# A minibinder for an exo-alpha-sialidase

## The starting design

The starting design is a 72-residue minibinder, modelled with its four strands against a largely strand-built face of the exo-alpha-sialidase from Acidithiobacillus marinus, possibly a single domain of that protein. All structures and binding effects here are computed, not measured, and may be mistaken.

Target sequence: MARGSSFRDITQVVSLNGYTTKSSNAPFLVGNHLVSFKYSFNQNTGQQLDSIGTLNVKTLKFTKINTKPLGIYGSVISNVSGAGKHFVVSGSIDNKKMNPVDIIVDNDRAKLVKAIVPGVSIYFNGKLFLCRAGSEFSSSHKLYISNNGITWRSVK

Starting binder: MRRLYIKKVEDGDGDIDIEALTEEEYQEYLKKYELPPDRYAYAVRADGYDPDNPNSPDNKILFFFIIDVPED

The predicted pose of the binder on its target:
């Protein structure tokens, strides 16, 4: 497991040189890729997503994807799922502050798509992307599936 | 499982780099920065970091992770 305390307590980060950063900077493991995110801060727009970095864990090749043109501000990434060359970044991601989107990374290029369920993590089971919608006040929940993280259909 | 020792470098102008280290290189970094051996993740400011100039490309933050990945 690339992150989380259940494996190695990797959420704790300590620096004895008198400086520390947040332990939440651990990369996501997606197929054979470690995926990480670099943010900057702008007083007028808040946090901005500058790049997505990927490391292939078998070849050790690093790739950087410039995401500044996507105009993503104030994002909270909750999951990264898919295969190493095609994956979905999900969570509370907004390119105009108010319209949640997902980021699709395909062959080292990133683009935005409308989130099928705003603010909800997208998972990958090895074959399909999965997204569940529902209300805590409803006895029914919808499951959405997708082959690509872009086009979805409801099941059940 | 196969263990990786990962160094991630971020700088003040938005650049990022990630590389895998040998175990020996990783231990050399722990010694250099006087980091305790009982952690799976570290973050340090590189030598010469200036907190008053946060957007400088010379301001680097190094992250070190131990990550176990499935074998083929």
């Amino acid at each position: 497991m690339a992150r989380g305390s259940s494996f190695r307590d990797i959420t704790q980060v300590v620096s004895l040189n008198g400086y520390t950063t947040k332990s939440s900077n651990a990369p996501f493991l997606v197929g054979n890729h470690l995926v990480s995110f670099k943010y900057s801060f702008n007083q007028n727009t808040g946090q901005q997503l500058d790049s997505i970095g990927t490391l292939n864990v078998k070849t050790l090749k690093f790739t950087k994807i410039n995401t500044k043109p996507l105009g993503i501000y104030g994002s909270v990434i909750s999951n990264v799922s898919g295969a190493g060359k095609h994956f979905v970044v999900s969570g509370s991601i907004d390119n105009k502050k108010m319209n949640p989107v997902d980021i699709i990374v395909d062959n080292d290029r990133a683009k935005l798509v409308k989130a099928i369920v705003p603010g909800v993590s997208i998972y990958f089971n090895g074959k399909l992307f999965l997204c569940r919608a529902g209300s805590e006040f409803s006895s029914s929940h919808k499951l959405y599936i997708s082959n690509n993280g872009i086009t979805w259909r409801s099941v059940k | 499982m196969r263990r990786l020792y990962i160094k991630k470098v971020e700088d003040g102008d938005g650049d990022i780099d990630i590389e895998a280290l040998t175990e020996e290189e990783y231990q050399e970094y722990l010694k250099k920065y006087e980091l305790p051996p009982d952690r799976y993740a570290y973050a340090v400011r590189a030598d010469g970091y200036d907190p008053d100039n946060p957007n400088s490309p010379d301001n680097k933050i190094l992250f070190f992770f131990i990550i176990d990945v499935p074998e083929d």

Binder strand 1 runs from target V57 past L34 and S36 to K38. Strand 2 lies against target S36, K38, L55, L60, F62 and K64. Strand 3 touches target I10, and strand 4 covers target N25, A26, P27, L29 and L34.

Each round makes one or more swaps in the binder and compares the result with the parent sequence, the best design up to that point.

## Strand 3 and the loop beyond it

Round 1 swaps D to E at position 52, a loop site with no lasting target contact. Binding is predicted to stay about the same, and the parent sequence is retained. E52 makes no steady contact either, so a longer side chain with the same charge probably has nothing to reach.

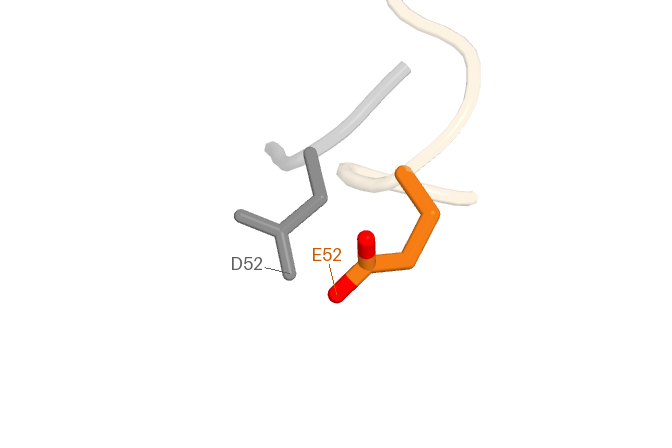
D to E at position 52, with the old side chain gray and the new one orange; target residues, blue in close-ups, are too distant to be drawn here. Only one of the repeated predictions is pictured each time, with dashes for its possible hydrogen bonds; the description keeps to bonds found in a majority of the models.

Round 2 changes A to S at position 41, where the strand 3 alanine rests against target I10. The swap is predicted to boost binding and enters the parent sequence. S41 has no steady target contact, the binder shifts, and its K8 stops packing against target S36. These contacts do not explain the gain.

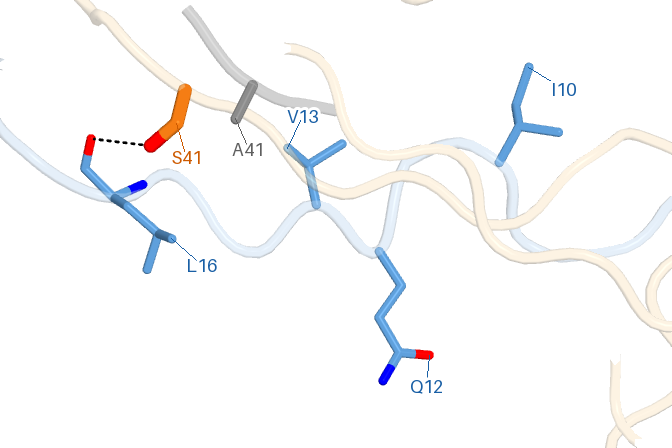
A to S at position 41, beside target I10, Q12, V13 and L16.

## Strands 1 and 2 across the target face

In round 3, the swap is I to T at position 18, whose isoleucine sits against target L55 and F62. It is predicted to diminish binding and is dropped. T18 touches the same pair, but the binder moves. Its K8 trades a hydrogen bond to target S36 for packing, its D15 stops packing on target K64, and its D72 meets target K58. A smaller, more polar side chain probably covers this hydrophobic patch less well.

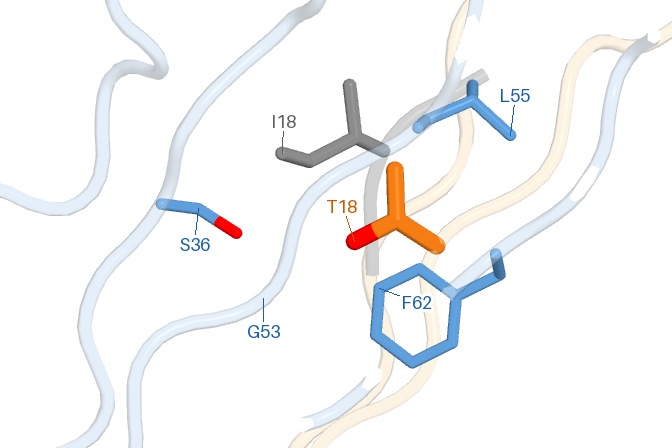
I to T at position 18, with target S36, G53, L55 and F62.

Round 4 combines I to V at position 16, D to E at position 17 and A to M at position 43. In the parent sequence, I16 lies against target S36, K38 and K64, D17 touches target F62, and A43 shares a backbone hydrogen bond with target V14. The combination is predicted to destabilize the complex and is set aside. V16 retains only target K38, E17 just grazes target F62, and M43 moves its backbone bond to target R8, which it also packs against. Binder D13 and G14 lose their backbone bonds to target K68 and S51. Strand 2 seems to loosen, though this round cannot single out a cause.

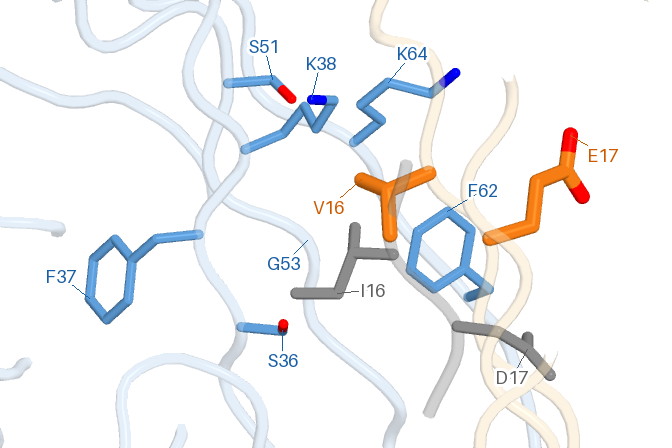
I to V at position 16 and D to E at position 17, near target S36, K38, F62 and K64.

Round 5 alters strand 1 with L to M at position 4, E to K at position 10 and D to F at position 11. L4 leans on target V57, while E10 packs against target K38 and D11 hydrogen-bonds to it through the backbone. These swaps are predicted to diminish binding, so none is kept. M4 still reaches target V57, but K10 and F11 hold no steady contact. In the shifted pose, binder D15 gives up packing on target K64 and forms a salt bridge with target K38, and binder I18 gains target S36. The backbone bonds of binder D13 and G14 disappear again. Removing two acids and adding a lysine beside target K38 may be unfavorable, but the swaps are not tested separately.

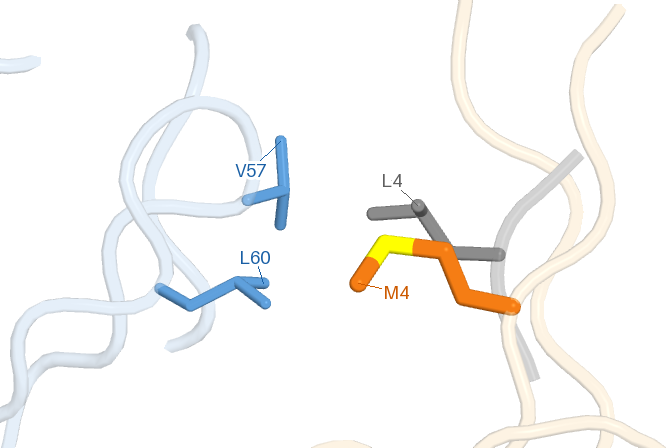
L to M at position 4, beside target V57 and L60.

Round 6 brings K to E at position 8, A to V at position 20 and Y to D at position 40. K8 hydrogen-bonds to target S36 and the backbone of target N25, A20 touches target L60, and Y40 has no regular partner. The set is predicted to destabilize the complex severely and is discarded. No reliable binding arrangement emerges, so new contacts cannot be read. Glutamate cannot donate hydrogen bonds as lysine does, which is one possible cause among the three swaps.

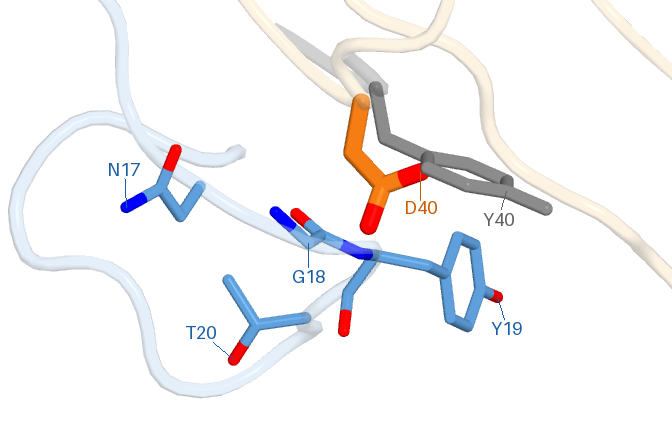
Y to D at position 40, overlaid on the earlier design's pose, near target N17, G18, Y19 and T20.

## Loop position 48 and the start of strand 1

Round 7 swaps G to Q at position 48, a loop glycine without steady target contact. This is predicted to diminish binding, and the glycine stays. Q48 finds no partner, while the binder shifts and its K8 regains packing on target S36. The contacts offer no explanation, though the loop may need a backbone shape that glycine adopts easily.

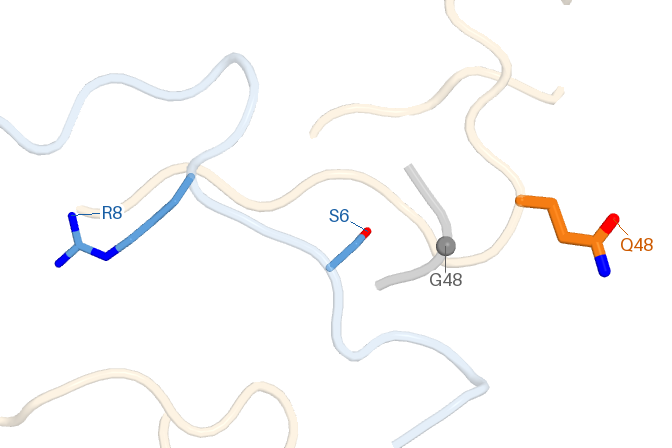
G to Q at position 48, near target S6 and R8.

Round 8 takes R to A at position 2. The arginine hydrogen-bonds to the backbone of target V57 and sits close to the like charge of target K58. The swap is predicted to destabilize the complex and is not adopted. A2 makes no lasting contact, and the pose changes. The hydrogen bond apparently outweighs any repulsion from the nearby lysine.

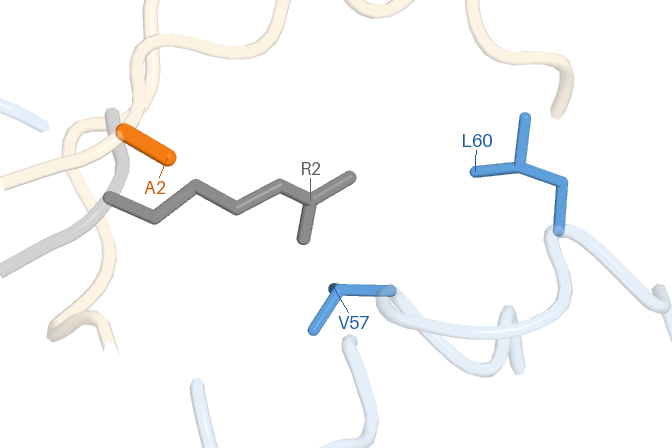
R to A at position 2, with target V57 and L60.

## The middle of strand 2

Round 9 tests I to V at position 16 alone, shortening the side chain that spans target S36, K38 and K64. It is predicted to diminish binding sharply, and I16 remains. The variant has no dependable pose. Isoleucine's extra carbon probably helps fill the space between the lysine stems, consistent with the contacts lost in round 4. Why valine does less harm in that combination is unclear.

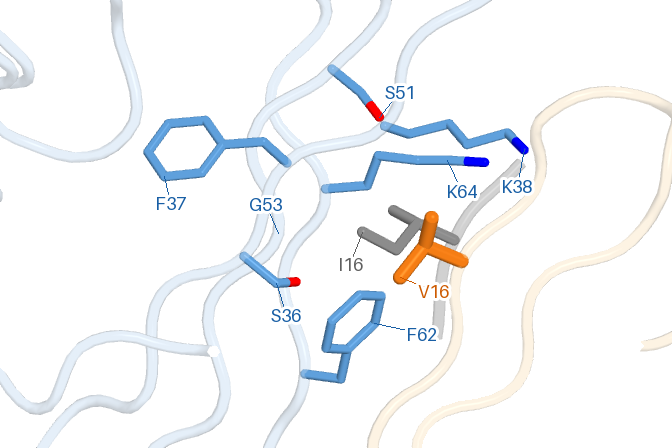
I to V at position 16, among target S36, F37, K38, F62 and K64.

Round 10 joins E to M at position 10, I to F at position 18 and R to K at position 39. E10 lies against target K38, and I18 against target L55 and F62. R39, which touches target V14 in the starting design, has no steady contact by now. A large destabilization of the complex is predicted, and the parent sequence stands. The binder cannot be placed with confidence. A rigid ring may fit poorly at position 18, or losing the acid beside target K38 may matter, and this round cannot separate the swaps.

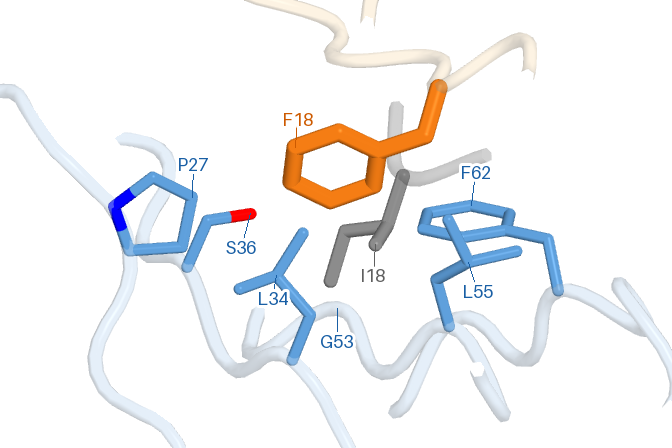
I to F at position 18, with target P27, L34, S36, L55 and F62.

Round 11 swaps I to M at position 18, again at the contact with target L55 and F62. This is predicted to boost binding, and the variant becomes the parent sequence. M18 keeps both partners and adds target P27, L34, S36 and T54. As the binder resettles, its K8 packs on target S36 and its I16 on target F37. Methionine is long, nonpolar and flexible, so it probably reaches across a patch that threonine and isoleucine cover only partly.

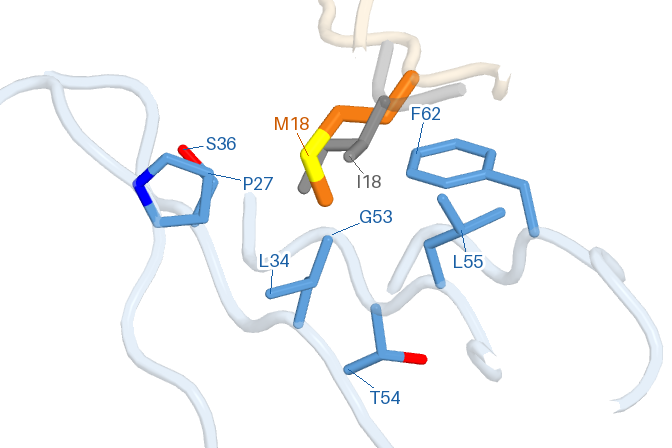
I to M at position 18, with target P27, L34, S36, T54, L55 and F62.

## Strand 4 and the acidic side of strand 2

Round 12 makes the swaps Y to T at position 40, A to L at position 46 and F to H at position 65. Y40 and A46 are loop residues without steady contacts, while F65 covers target N25, A26 and P27. Together the swaps are predicted to stabilize the complex, and all three pass into the parent sequence. H65 still packs on target A26 and P27 and now hydrogen-bonds to the backbone of target N25. T40 only brushes target G18, and L46 has no regular partner. The shifted binder gains a hydrogen bond from its N55 to the backbone of target F41, but loses the packing that its K8 and I16 added in round 11. A ring that can also donate a hydrogen bond plausibly suits this target loop, though no swap can be credited alone.

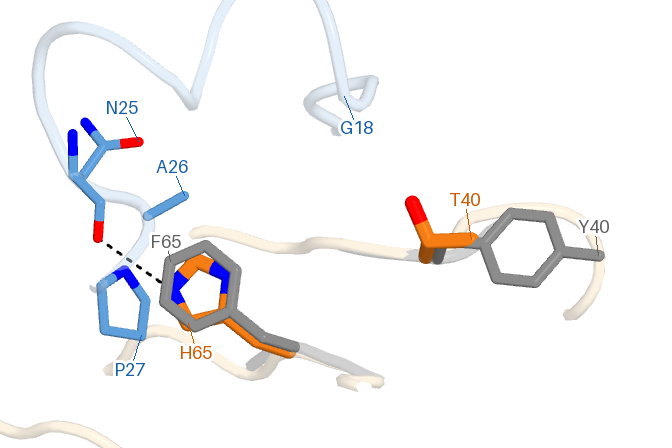
F to H at position 65 and Y to T at position 40, with the old binder overlaid on the new pose, near target G18, N25, A26 and P27.

Round 13 combines D to E at position 17, P to E at position 51 and F to Y at position 63. D17 touches target F62, P51 has no steady contact, and F63 rests on target N25. Binding is predicted to be essentially unchanged, and the swaps are not kept. E17 and Y63 preserve the packing, Y63 adds a hydrogen bond to target N25, and E51 stays unengaged. The new bond may merely replace one to water.

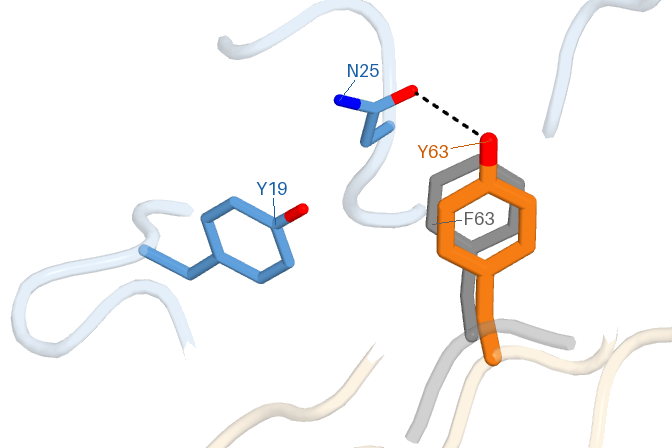
F to Y at position 63, beside target Y19 and N25.

Round 14 has D to G at position 13, D to E at position 17 and P to E at position 51. D13 holds target K68 by a backbone hydrogen bond and a salt bridge, D17 lies on target F62, and P51 lacks a partner. The predicted stability of the complex barely moves, so the parent sequence stays. G13 keeps only the backbone bond, E17 adds a salt bridge with target K64, and E51 remains free. The two salt bridges may offset each other, or both may contribute little.

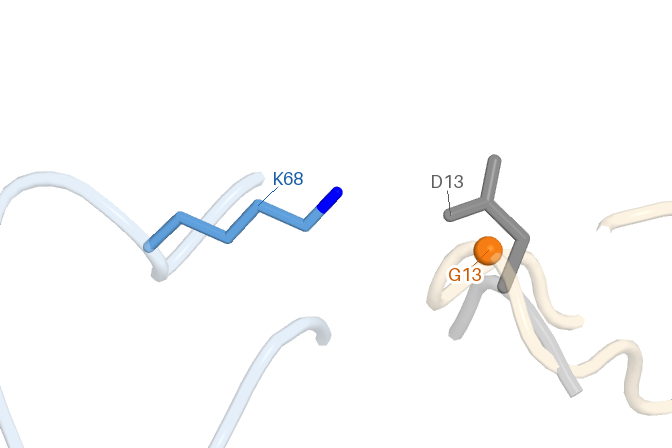
D to G at position 13, next to target K68.

Round 15 isolates D to E at position 17, where the aspartate packs against target F62. The swap is predicted to leave binding much as it is and is not carried forward. E17 keeps that packing and reaches target K64 with a salt bridge. The attraction may be cancelled by the cost of stripping water from both charges.

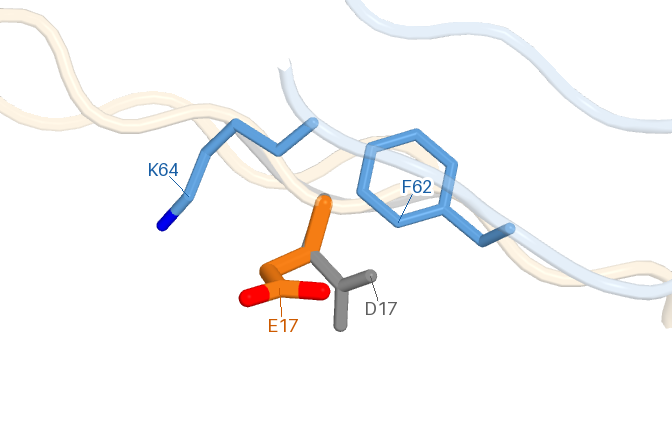
D to E at position 17, with target F62 and K64.

Round 16 groups D to E at position 17, D to E at position 52 and F to Y at position 63. D17 and F63 touch target F62 and N25 respectively, and D52 has no steady contact. Again no real change in binding is predicted, and the parent sequence holds. The pose shifts, E17 keeps its packing and bridges to target K64, and E52 stays free. Y63 packs on target N25 without the hydrogen bond of round 13, suggesting that bond is marginal.

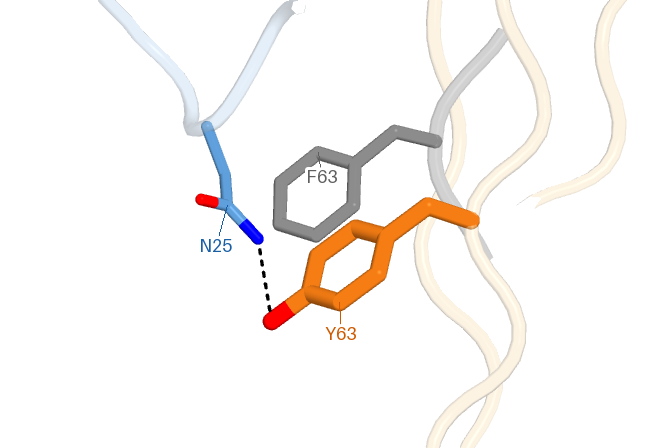
F to Y at position 63, against target N25.

Round 17 applies D to E at position 17, Y to E at position 33 and F to V at position 63. D17 rests on target F62, Y33 in the binder's helix has no steady target contact, and F63 lies on target N25. The trio is predicted to destabilize the complex and is dropped. E17 bridges to target K64 but leaves target F62, and neither E33 nor V63 holds a contact. Since E17 alone is neutral, the other swaps are likelier causes, through lost ring packing on target N25 or a disturbed binder fold.

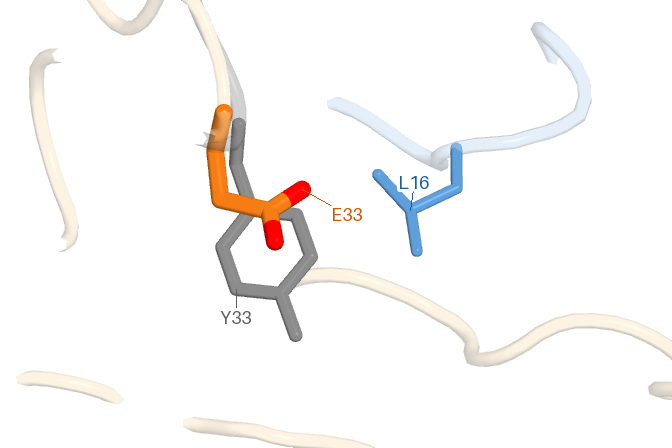
Y to E at position 33, with the old binder overlaid on the new pose, near target L16.

## What the target wants

The best design is the parent sequence from round 12, carrying S41, M18, T40, L46 and H65. It has a confidently modelled interface and is predicted to bind far better than the starting design.

Final binder: MRRLYIKKVEDGDGDIDMEALTEEEYQEYLKKYELPPDRTSYAVRLDGYDPDNPNSPDNKILFFHIIDVPED

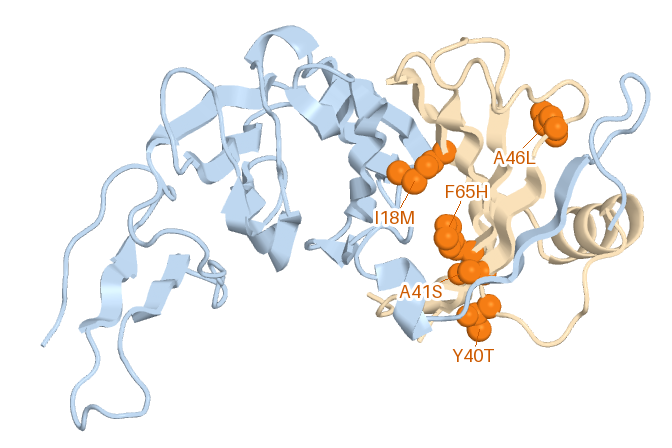
The whole final complex, with the target pale blue, the binder pale orange and side chains that differ from the start as orange spheres.

The predictions favor nonpolar side chains with enough reach on binder strand 2. Position 16 wants isoleucine against target S36, K38 and K64. Position 18 does best with methionine, which finally contacts target P27, S36, T54 and F62. Binder L4, I6, A20, I67 and V69 add packing on target V57, L34, L60, P27 and L29, though none is varied alone.

Around this core, the predictions favor hydrogen-bond donors facing the target backbone: binder R2 at target V57 and, on evidence from combined swaps, binder K8 and H65 at target N25. An aromatic ring at binder position 63 and acids at 10 and 11, beside target K38, also seem worth keeping. Binder S41 and G48 are preferred for reasons the contacts do not show.

Avoid shortening binder positions 2 and 16 or making 18 small and polar, and treat a rigid ring at 18 with caution. An extra salt bridge to target K64 brings no predicted gain.